A binder for this site on Paenibacillus phosphoglycerate mutase has to reconcile several kinds of chemistry. Aliphatic and aromatic side chains from helices lie beside an asparagine-rich loop and a charged strand, so covering the hydrophobic surface risks burying polar groups without partners.

The target sequence is: MNFREAKLKVYKDIYYSFPDGESTISAQGRAIKTIVKILNEYREKKIVIGTHGDIMTLILNYFNNQFDFEFWESTSMPDIYKLEFKNHELKEVKRLWLE

The starting binder is an antibody Fv: VH: QVQLQQSGAELVKPGASVKLSCKASGYTSKLDQFYWVKQRPGQGLEWIGEINLEKGKTNFNEKFKSKATLTVDKSSSTAYMQLSSLTSEDSAVYYCTRGRFLTYWGQGTLVTVSA VL: DIQMTQSPASLSVSVGETVTITCRASENIVDLVAWYQQKQGKSPQLLVYAADNLADGVPSRFSGSGSGTQYSLKINSLQSEDFGSYYCQHYTSRHSTFGGGTKLEIK

A model of the two together, with the target as the first chain:
Amino acid sequence: MNFREAKLKVYKDIYYSFPDGESTISAQGRAIKTIVKILNEYREKKIVIGTHGDIMTLILNYFNNQFDFEFWESTSMPDIYKLEFKNHELKEVKRLWLE
Amino acid sequence: QVQLQQSGAELVKPGASVKLSCKASGYTSKLDQFYWVKQRPGQGLEWIGEINLEKGKTNFNEKFKSKATLTVDKSSSTAYMQLSSLTSEDSAVYYCTRGRFLTYWGQGTLVTVSA
Amino acid sequence: DIQMTQSPASLSVSVGETVTITCRASENIVDLVAWYQQKQGKSPQLLVYAADNLADGVPSRFSGSGSGTQYSLKINSLQSEDFGSYYCQHYTSRHSTFGGGTKLEIK
């Protein structure tokens, strides 16, 4: 199973994990706990977070189902996205990375 | 302030279809994702499904997959739910909600299926 | 699909008492849980998101807790405006499940 096929599998079944791996829902849960903590601690602040495209996609996916496997495939390394929140809800996503 | 205005009450006959609407106003965006919830009289909440405004991508509770059809109109930030082949079991209040944590709720639409 | 088993189904209590409502998931749901209050004749309102984060405007006598498969909503020193129904919900971008609800009534 190649990397793309493995990634697609964990997006389709969020409870699945490969041997020695972490399920999508477990990784997503950890990321969302961190994001919620940051949003509560730094209300009305601008925050910069370094992360990988995998984790960034899981954070976005949690808030809106359009951010799925195809979105993950579309990200670059490096990449930059601005996320705006209001009242703990995601309101806007803008890609800042130039080609 | 974010508001969700739902269409008015419906009285319909068994076997018919009905289309409910939910218009979001206030602070809205293309990232709006709408959720639909059923509540029969004196009973609990049942999640029907969700639809994102930007792409119209849906997810359903399997129980409702053949009962409900979800659509959106991006230009008006309006979500629609059509219920088909109505029976008395479909008599309920139907809520639309917005926000990942269901932060914003509409006032509900009462659907009554009566011969 | 994930099942959410909520208990108790109803509870008769007096003002000033402390109440705990529980929700058990059929699988580990990693704190992806919310709690809602619904007063008679009204739409539900969010109380707690992501297991233990209080929504804005919710009184501090409410608290959420839990992990893995078991989650709880606690109401300390119950007030008269707290009577109504309570629901837990597990959610992802693919599906969602409500618990069966808990009706909290005046003793």
């Amino acid at each position: 199973m190649n990397f793309r096929e493995a990634k697609l599998k964990v997006y389709k079944d969020i409870y699945y994990s490969f041997p020695d791996g972490e399920s999508t829902i477990s990784a997503q849960g950890r990321a969302i706990k961190t994001i919620v903590k940051i949003l509560n601690e730094y209300r009305e602040k601008k925050i910069v977070i370094g992360t990988h495209g995998d984790i960034m996609t899981l954070i976005l996916n949690y808030f809106n189902n359009q951010f799925d496997f195809e979105f993950w495939e579309s990200t670059s390394m490096p990449d930059i996205y601005k996320l705006e929140f209001k009242n703990h809800e995601l309101k806007e996503v803008k890609r800042l990375w130039l080609e | 302030q974010v508001q969700l205005q739902q269409s008015g009450a419906e009285l319909v006959k068994p076997g018919a279809s009905v289309k409910l609407s939910c218009k979001a106003s206030g602070y809205t965006s293309k990232l709006d994702q709408f959720y639909w919830v059923k509540q029969r009289p004196g009973q609990g909440l049942e999640w029907i499904g969700e639809i994102n405004l930007e792409k119209g991508k849906t997810n359903f509770n399997e129980k409702f997959k053949s009962k409900a059809t979800l659509t959106v109109d991006k230009s008006s930030s309006t979500a629609y739910m059509q219920l088909s082949s109505l029976t008395s079991e479909d008599s309920a209040v139907y809520y639309c909600t917005r926000g990942r944590f269901l932060t914003y709720w509409g006032q509900g639409t009462l659907v009554t299926v009566s011969a | 699909d994930i099942q959410m088993t909520q208990s108790p189904a109803s509870l008769s209590v007096s003002v000033g008492e402390t109440v705990t409502i529980t929700c058990r998931a059929s699988e580990n749901i990693v704190d992806l849980v919310a709690w809602y209050q619904q007063k008679q004749g009204k739409s539900p309102q969010l109380l707690v998101y992501a297991a233990d984060n209080l929504a804005d405007g919710v009184p501090s006598r409410f608290s959420g807790s839990g992990s893995g498969t078991q989650y709880s909503l606690k109401i300390n020193s119950l007030q008269s405006e707290d009577f109504g129904s309570y629901y837990c919900q597990h959610y992802t971008s693919r599906h969602s499940t409500f618990g069966g609800g808990t009706k909290l009534e005046i003793k």

All structures and outcomes here are predictions, and none has been tested by experiment. Numbering is sequential along each chain. Binder residues are marked heavy or light, and unmarked residues belong to the target. Each mutant is made from and compared with the reference, the best design so far. Initially, the heavy chain mainly meets Y62 to D68 and H88 to V93, while the light chain covers I14, Y15 and the helical face from I25 to N40.

Heavy F101L in CDR-H3, together with light V30A in CDR-L1, gives a better predicted binder. The leucine keeps the phenylalanine's contacts with Y62, F63 and H88 and its backbone hydrogen bond to E89, and adds V36. The alanine retains I25 but gives up S26 and G29. Smaller side chains may let the loops settle more comfortably, although neither substitution is tested alone. Both are carried forward.

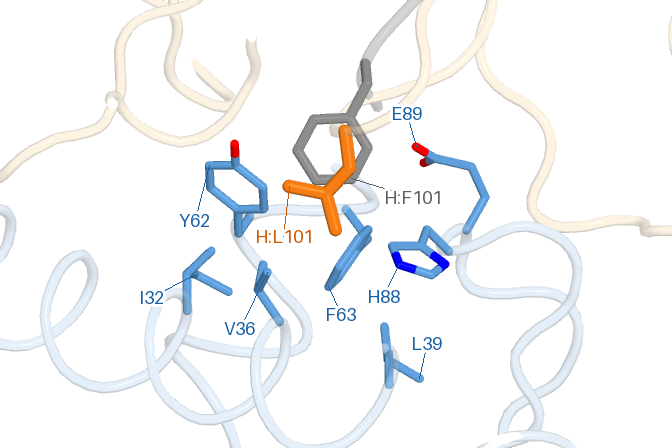
Heavy F101L near V36, Y62, F63 and H88, with the old side chain gray, the new one orange and target residues blue. These views use one predicted model apiece and draw its polar contacts as dashes; a bond that most other predictions lack is treated as absent in the text.

Light D31Y in CDR-L1 leaves computed binding about level. The aspartate forms a salt bridge with K33, whereas the tyrosine only rests against it. Contact between the ring and the lysine's aliphatic stem may offset the lost charge pair. The reference keeps its aspartate.

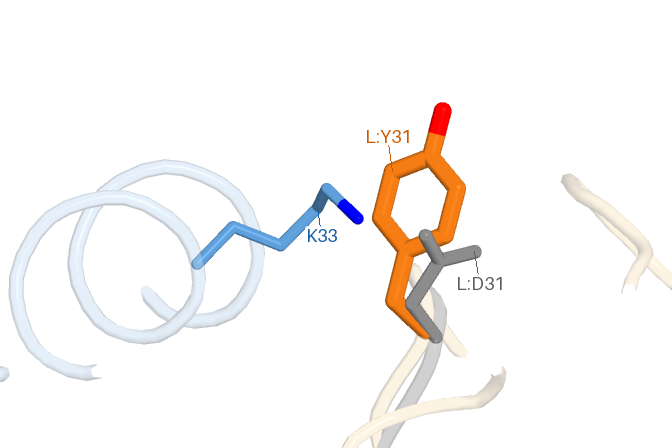
Light D31Y beside K33.

The mutant combining heavy R100K, light Y49R and light N53L underperforms in silico. In CDR-H3, lysine preserves the arginine's hold on Y62 but loses F63 and the backbone hydrogen bond to E89. The new framework arginine keeps V36 without reaching H88, and the CDR-L2 leucine gains contact with V36. Heavy L101 also loses its bond to E89, suggesting that looser attachment to the strand contributes.

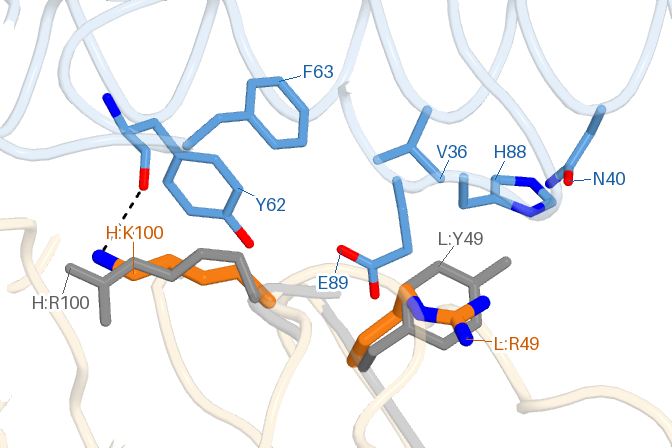
Heavy R100K and light Y49R among V36, Y62, F63, H88 and E89.

With heavy E50I and heavy N52Y in CDR-H2 and light S93F in CDR-L3, computed binding goes up. The serine contacts only N61 and N65, while the phenylalanine fits among Y11, I14, T24, Q28, L58, N61 and D68. The isoleucine drops the glutamate's hydrogen bond to N65, and the tyrosine exchanges hydrogen bonds for packing along N64 to Q66. Filling the partly hydrophobic pocket is a plausible contribution, but the effects are not separated. All three substitutions enter the reference.

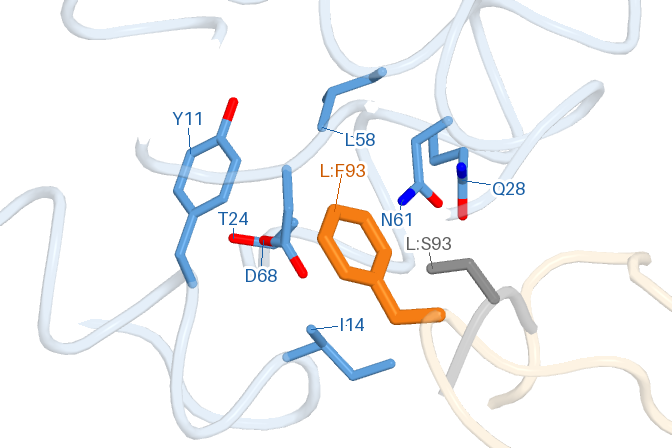
Light S93F with Y11, I14, T24, Q28, L58 and N61.

Pairing heavy R100F with light F93L brings a predicted loss. The new heavy-chain ring still touches Y62 and F63, but the hydrogen bonds to Y62 and E89 disappear. The light-chain leucine no longer reaches Q28, L58 or D68, so it probably fills the pocket less completely. Either change could be responsible.

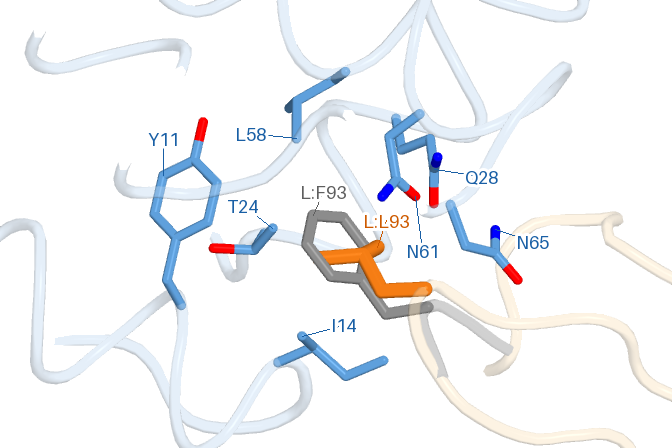
Light F93L with Y11, I14, T24, L58, N61 and N65.

Heavy R100T, light H90L and light R94Q together make little predicted difference and are not retained. Threonine trades Y62 and E89 for H88 and a bond to the F63 backbone. In CDR-L3, leucine forfeits the histidine's hydrogen bond to Y15, and glutamine bonds to the N65 backbone in place of the arginine's links to Y11 and D68. New bonds from heavy Q33 and heavy Y35 to N65 may help compensate.

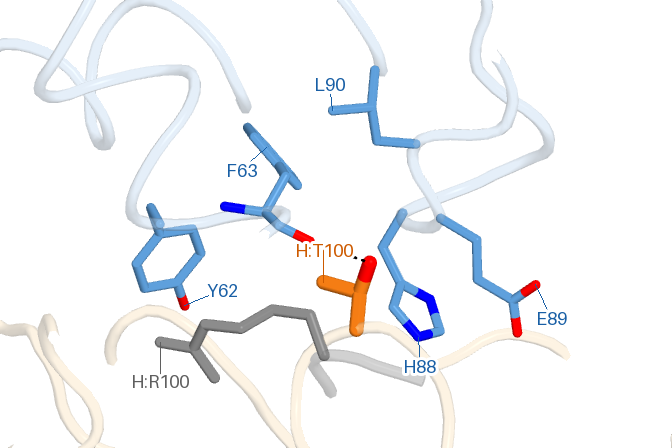
Heavy R100T near Y62, F63, H88 and E89.

Light F93Y alone is expected to reduce affinity. The tyrosine hydrogen-bonds to the Y11 backbone but loses the phenylalanine's contacts with T24, Q28, L58 and D68. The two differ by just a hydroxyl, whose need for room and a polar partner apparently shifts the ring out of its close fit.

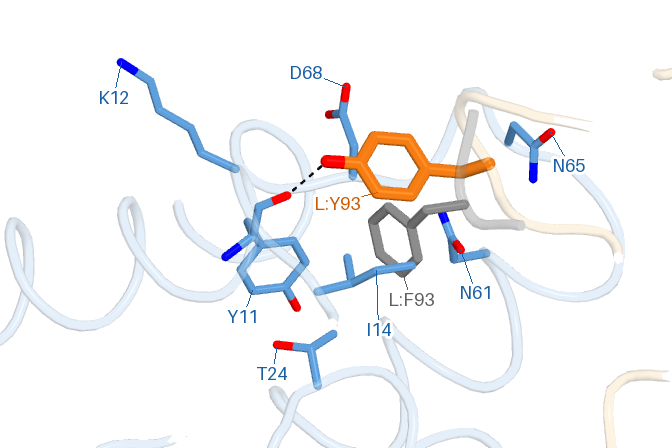
Light F93Y with Y11, I14, T24, N61, N65 and D68.

Heavy Y52S, light E27Y and light D56E yield a poorer predicted binder. Serine only grazes the N64 to Q66 stretch that the heavy-chain tyrosine covers. The new CDR-L1 tyrosine contacts Y15 as its predecessor does, while the CDR-L2 glutamate, despite its conserved charge, loses the salt bridge to R43. Both the reduced loop coverage and the missing ion pair may matter.

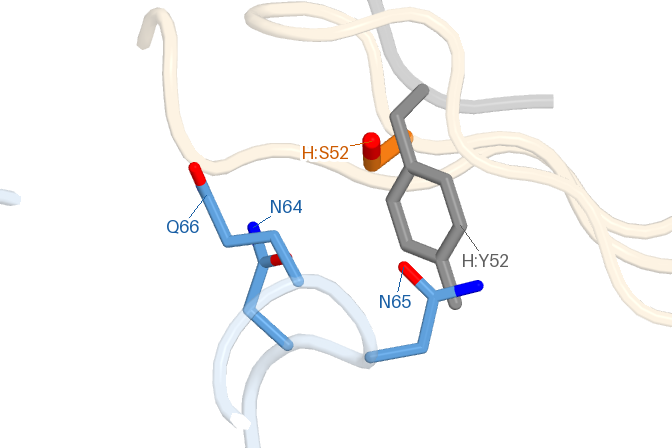
Heavy Y52S beside N64, N65 and Q66.

Light Y91E in CDR-L3 outperforms the reference in silico and is carried forward. Its own contacts do not explain this, since tyrosine touches and hydrogen-bonds to N65, which glutamate scarcely reaches. The benefit may be indirect: neighbouring light T92 gains a hydrogen bond to Q28, and both it and light A30 now rest on I25.

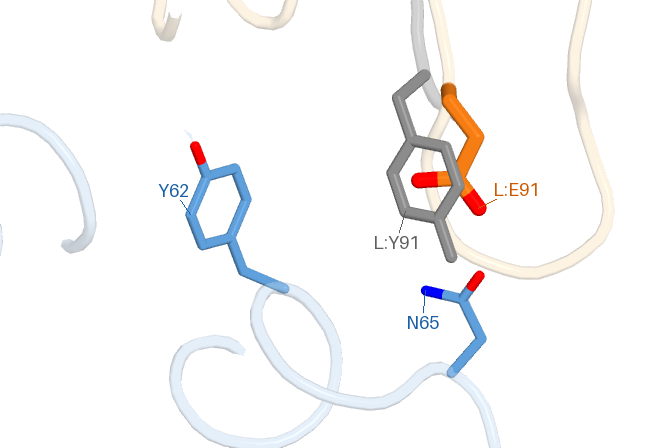
Light Y91E near Y62 and N65.

Computed binding goes down with light R94M. Arginine donates hydrogen bonds to the backbone of Y11 and K12 and pairs with D68, and the uncharged methionine does neither. Light T92 also loses I25 and Q28. Glutamine is tolerated in the earlier triple mutant, but there it finds another polar partner and has different neighbours.

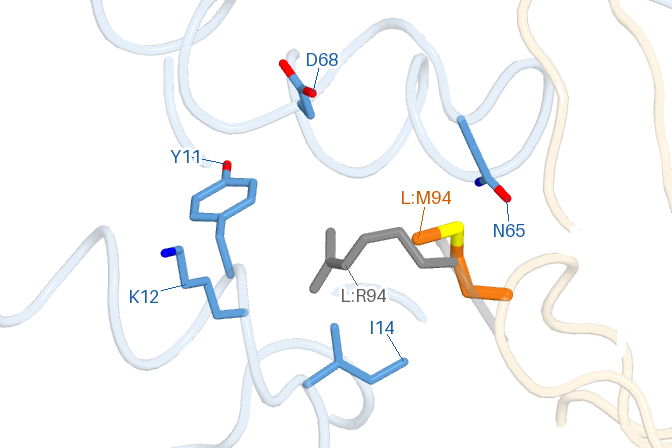
Light R94M with Y11, K12, N65 and D68.

Heavy L31Y in CDR-H1, combined with heavy R100A, is a predicted loss. The tyrosine gives up L90 but adds F67, K91 and V93, including a bond to the V93 backbone. Alanine keeps F63 and E89 while abandoning Y62, and light T92 loses its contacts. These losses may outweigh the broader reach along the strand.

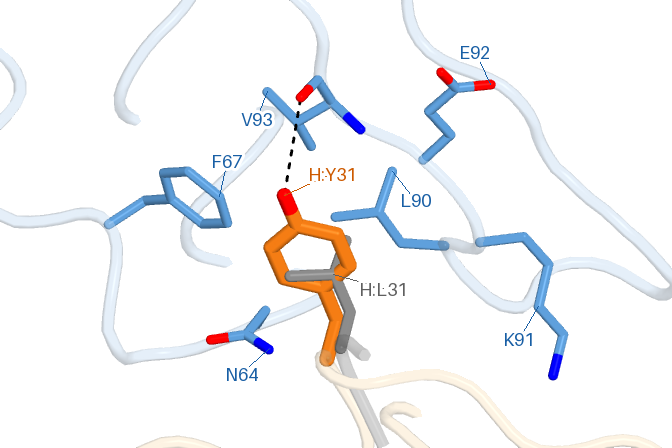
Heavy L31Y beside N64, F67 and L90 to V93.

The heavy R100L and light T92Q mutant underperforms in silico. Leucine stays against Y62 and F63 without the hydrogen bonds to Y62 and E89, and heavy L101 also loses its E89 bond. Glutamine maintains the threonine's bonds to Q28 and N61 but moves from I25 to I14, while light F93 leaves Y11. The longer side chain may disturb CDR-L3, though its effect is not isolated.

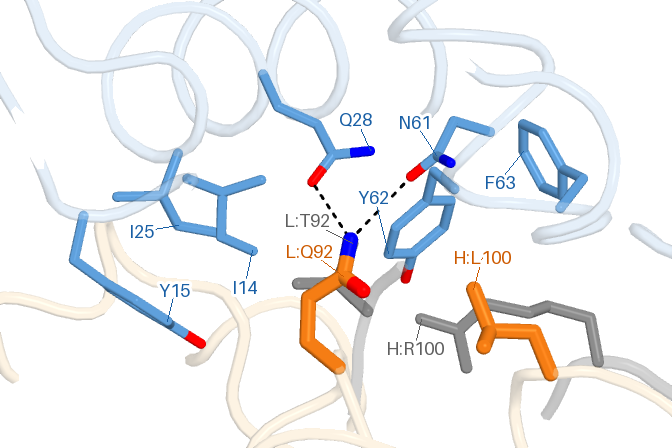
Light T92Q and heavy R100L with I14, I25, Q28, N61, Y62 and F63.

Introducing heavy Y52L and light L32Q is expected to reduce affinity. The heavy-chain leucine loses the tyrosine's packing against N65 and Q66. In CDR-L1, glutamine keeps I25 and Y62 and turns the Q28 contact into a hydrogen bond. As with serine at heavy 52, the result is consistent with a need for a broad side chain there, although burying a polar amide at light 32 could also carry a cost.

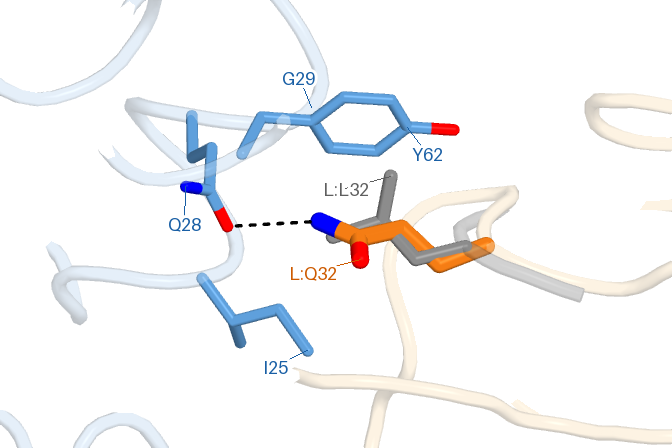
Light L32Q among I25, Q28, G29 and Y62.

Light R94K makes a poorer predicted binder. Lysine preserves the positive charge and the bonds to the Y11 and K12 backbone, but the D68 salt bridge is lost, as are the contacts of light T92. In this reference, arginine's wider guanidinium group seems able to span partners that a single amine cannot.

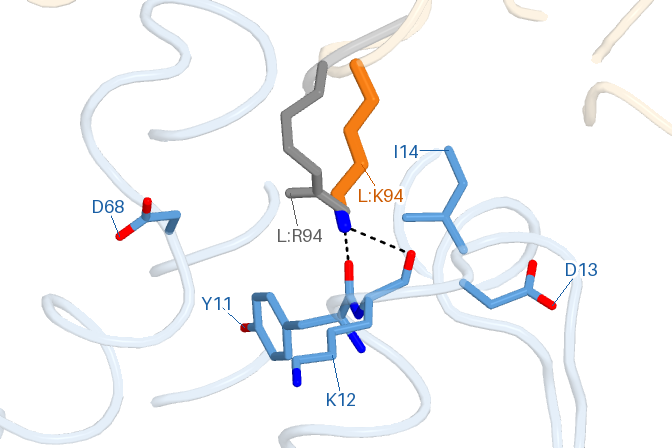
Light R94K with Y11, K12, I14 and D68.

Heavy R98H with light L32P produces a large predicted loss. Histidine removes a positive charge from near K91, and heavy D32 gains a salt bridge to that lysine, both apparently favourable changes. Proline, however, loses the leucine's contacts with I25 and Q28 and hardly meets Y62, while light A30 and light T92 also leave I25. Its constrained backbone may distort CDR-L1, making it the likelier cause, though not a proven one.

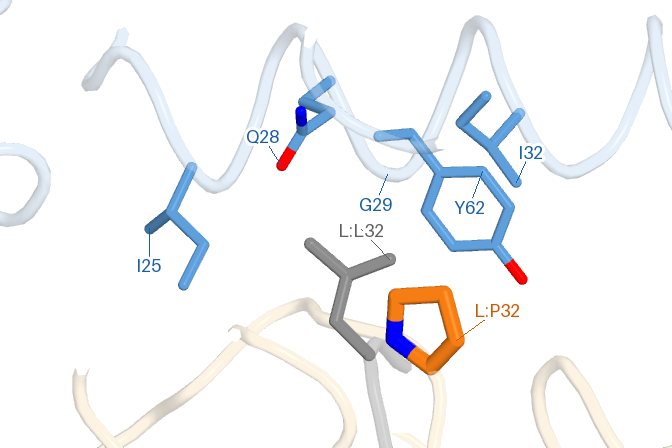
Light L32P among I25, Q28, G29, I32 and Y62.

Heavy R100W performs on a par with the reference in silico and is not adopted. Tryptophan keeps Y62 and F63 and adds H88, while the hydrogen bonds to Y62 and E89 are lost, including that from heavy L101. Extra aromatic packing seems able to stand in for these bonds.

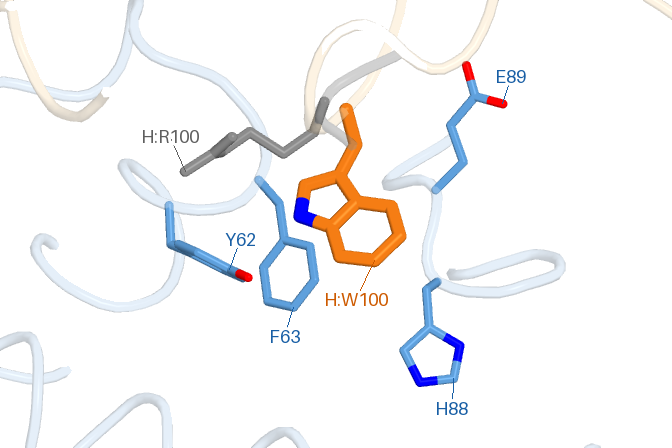
Heavy R100W near Y62, F63, H88 and E89.

Computed binding holds about steady with heavy L31F and heavy R100N, so the reference stands. Phenylalanine exchanges L90 for F67 and V93. Asparagine reproduces the arginine's contacts with Y62 and F63, although CDR-H3 loses its backbone bonds to E89. Retaining Y62 may help distinguish this mutant from the earlier tyrosine and alanine pair.

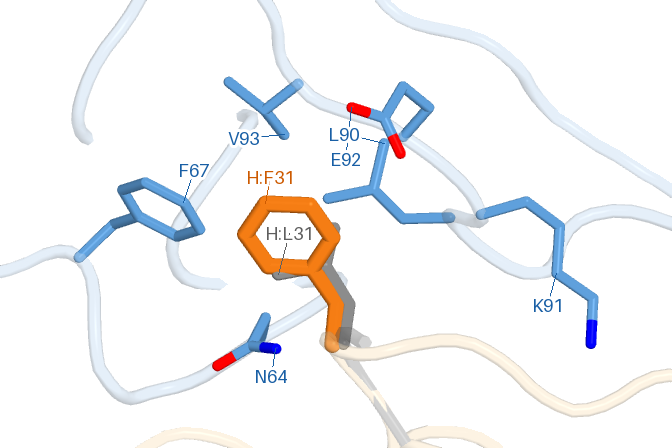
Heavy L31F beside N64, F67, L90, E92 and V93.

The best design overall carries heavy E50I, heavy N52Y, heavy F101L, light V30A, light Y91E and light S93F. It is a far better predicted binder than the starting Fv, and its interface is modelled with confidence.

Its sequence is: VH: QVQLQQSGAELVKPGASVKLSCKASGYTSKLDQFYWVKQRPGQGLEWIGIIYLEKGKTNFNEKFKSKATLTVDKSSSTAYMQLSSLTSEDSAVYYCTRGRLLTYWGQGTLVTVSA VL: DIQMTQSPASLSVSVGETVTITCRASENIADLVAWYQQKQGKSPQLLVYAADNLADGVPSRFSGSGSGTQYSLKINSLQSEDFGSYYCQHETFRHSTFGGGTKLEIK

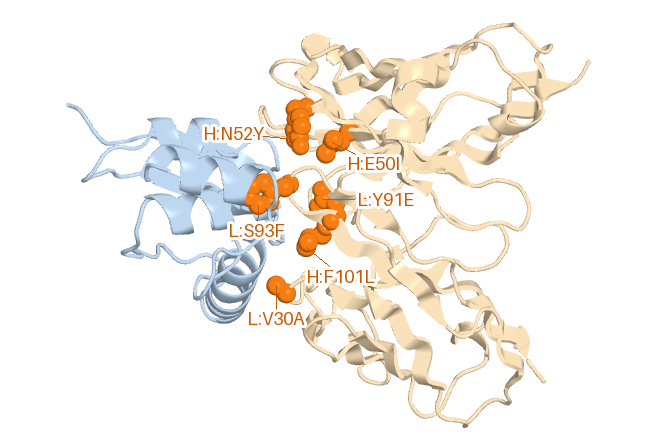
The final complex, with the target pale blue, the binder pale orange and side chains that differ from the start as orange spheres.

The predictions favour an interface built around CDR-L3. Light 93 is best served by phenylalanine in the pocket lined by Y11, I14, T24 and L58, and light 94 by arginine linking the Y11 and K12 backbone to D68. Glutamate is preferred over tyrosine at light 91, perhaps because it lets light T92 engage I25 and Q28. Evidence from combined substitutions, which is less certain, supports leucine at light 32 against the helix, tyrosine at heavy 52 over N65 and Q66, and leucine at heavy 101 paired with alanine at light 30.

Heavy 100 lies against Y62 and F63 but need not be charged: tryptophan is tolerated alone, and threonine or asparagine in combination, though other mutants altered there fare worse. The light D31 salt bridge is also replaceable. The predictions argue against a hydroxyl on the light 93 ring, against methionine or lysine at light 94, and against combinations that shrink heavy 52 or, above all, put proline at light 32.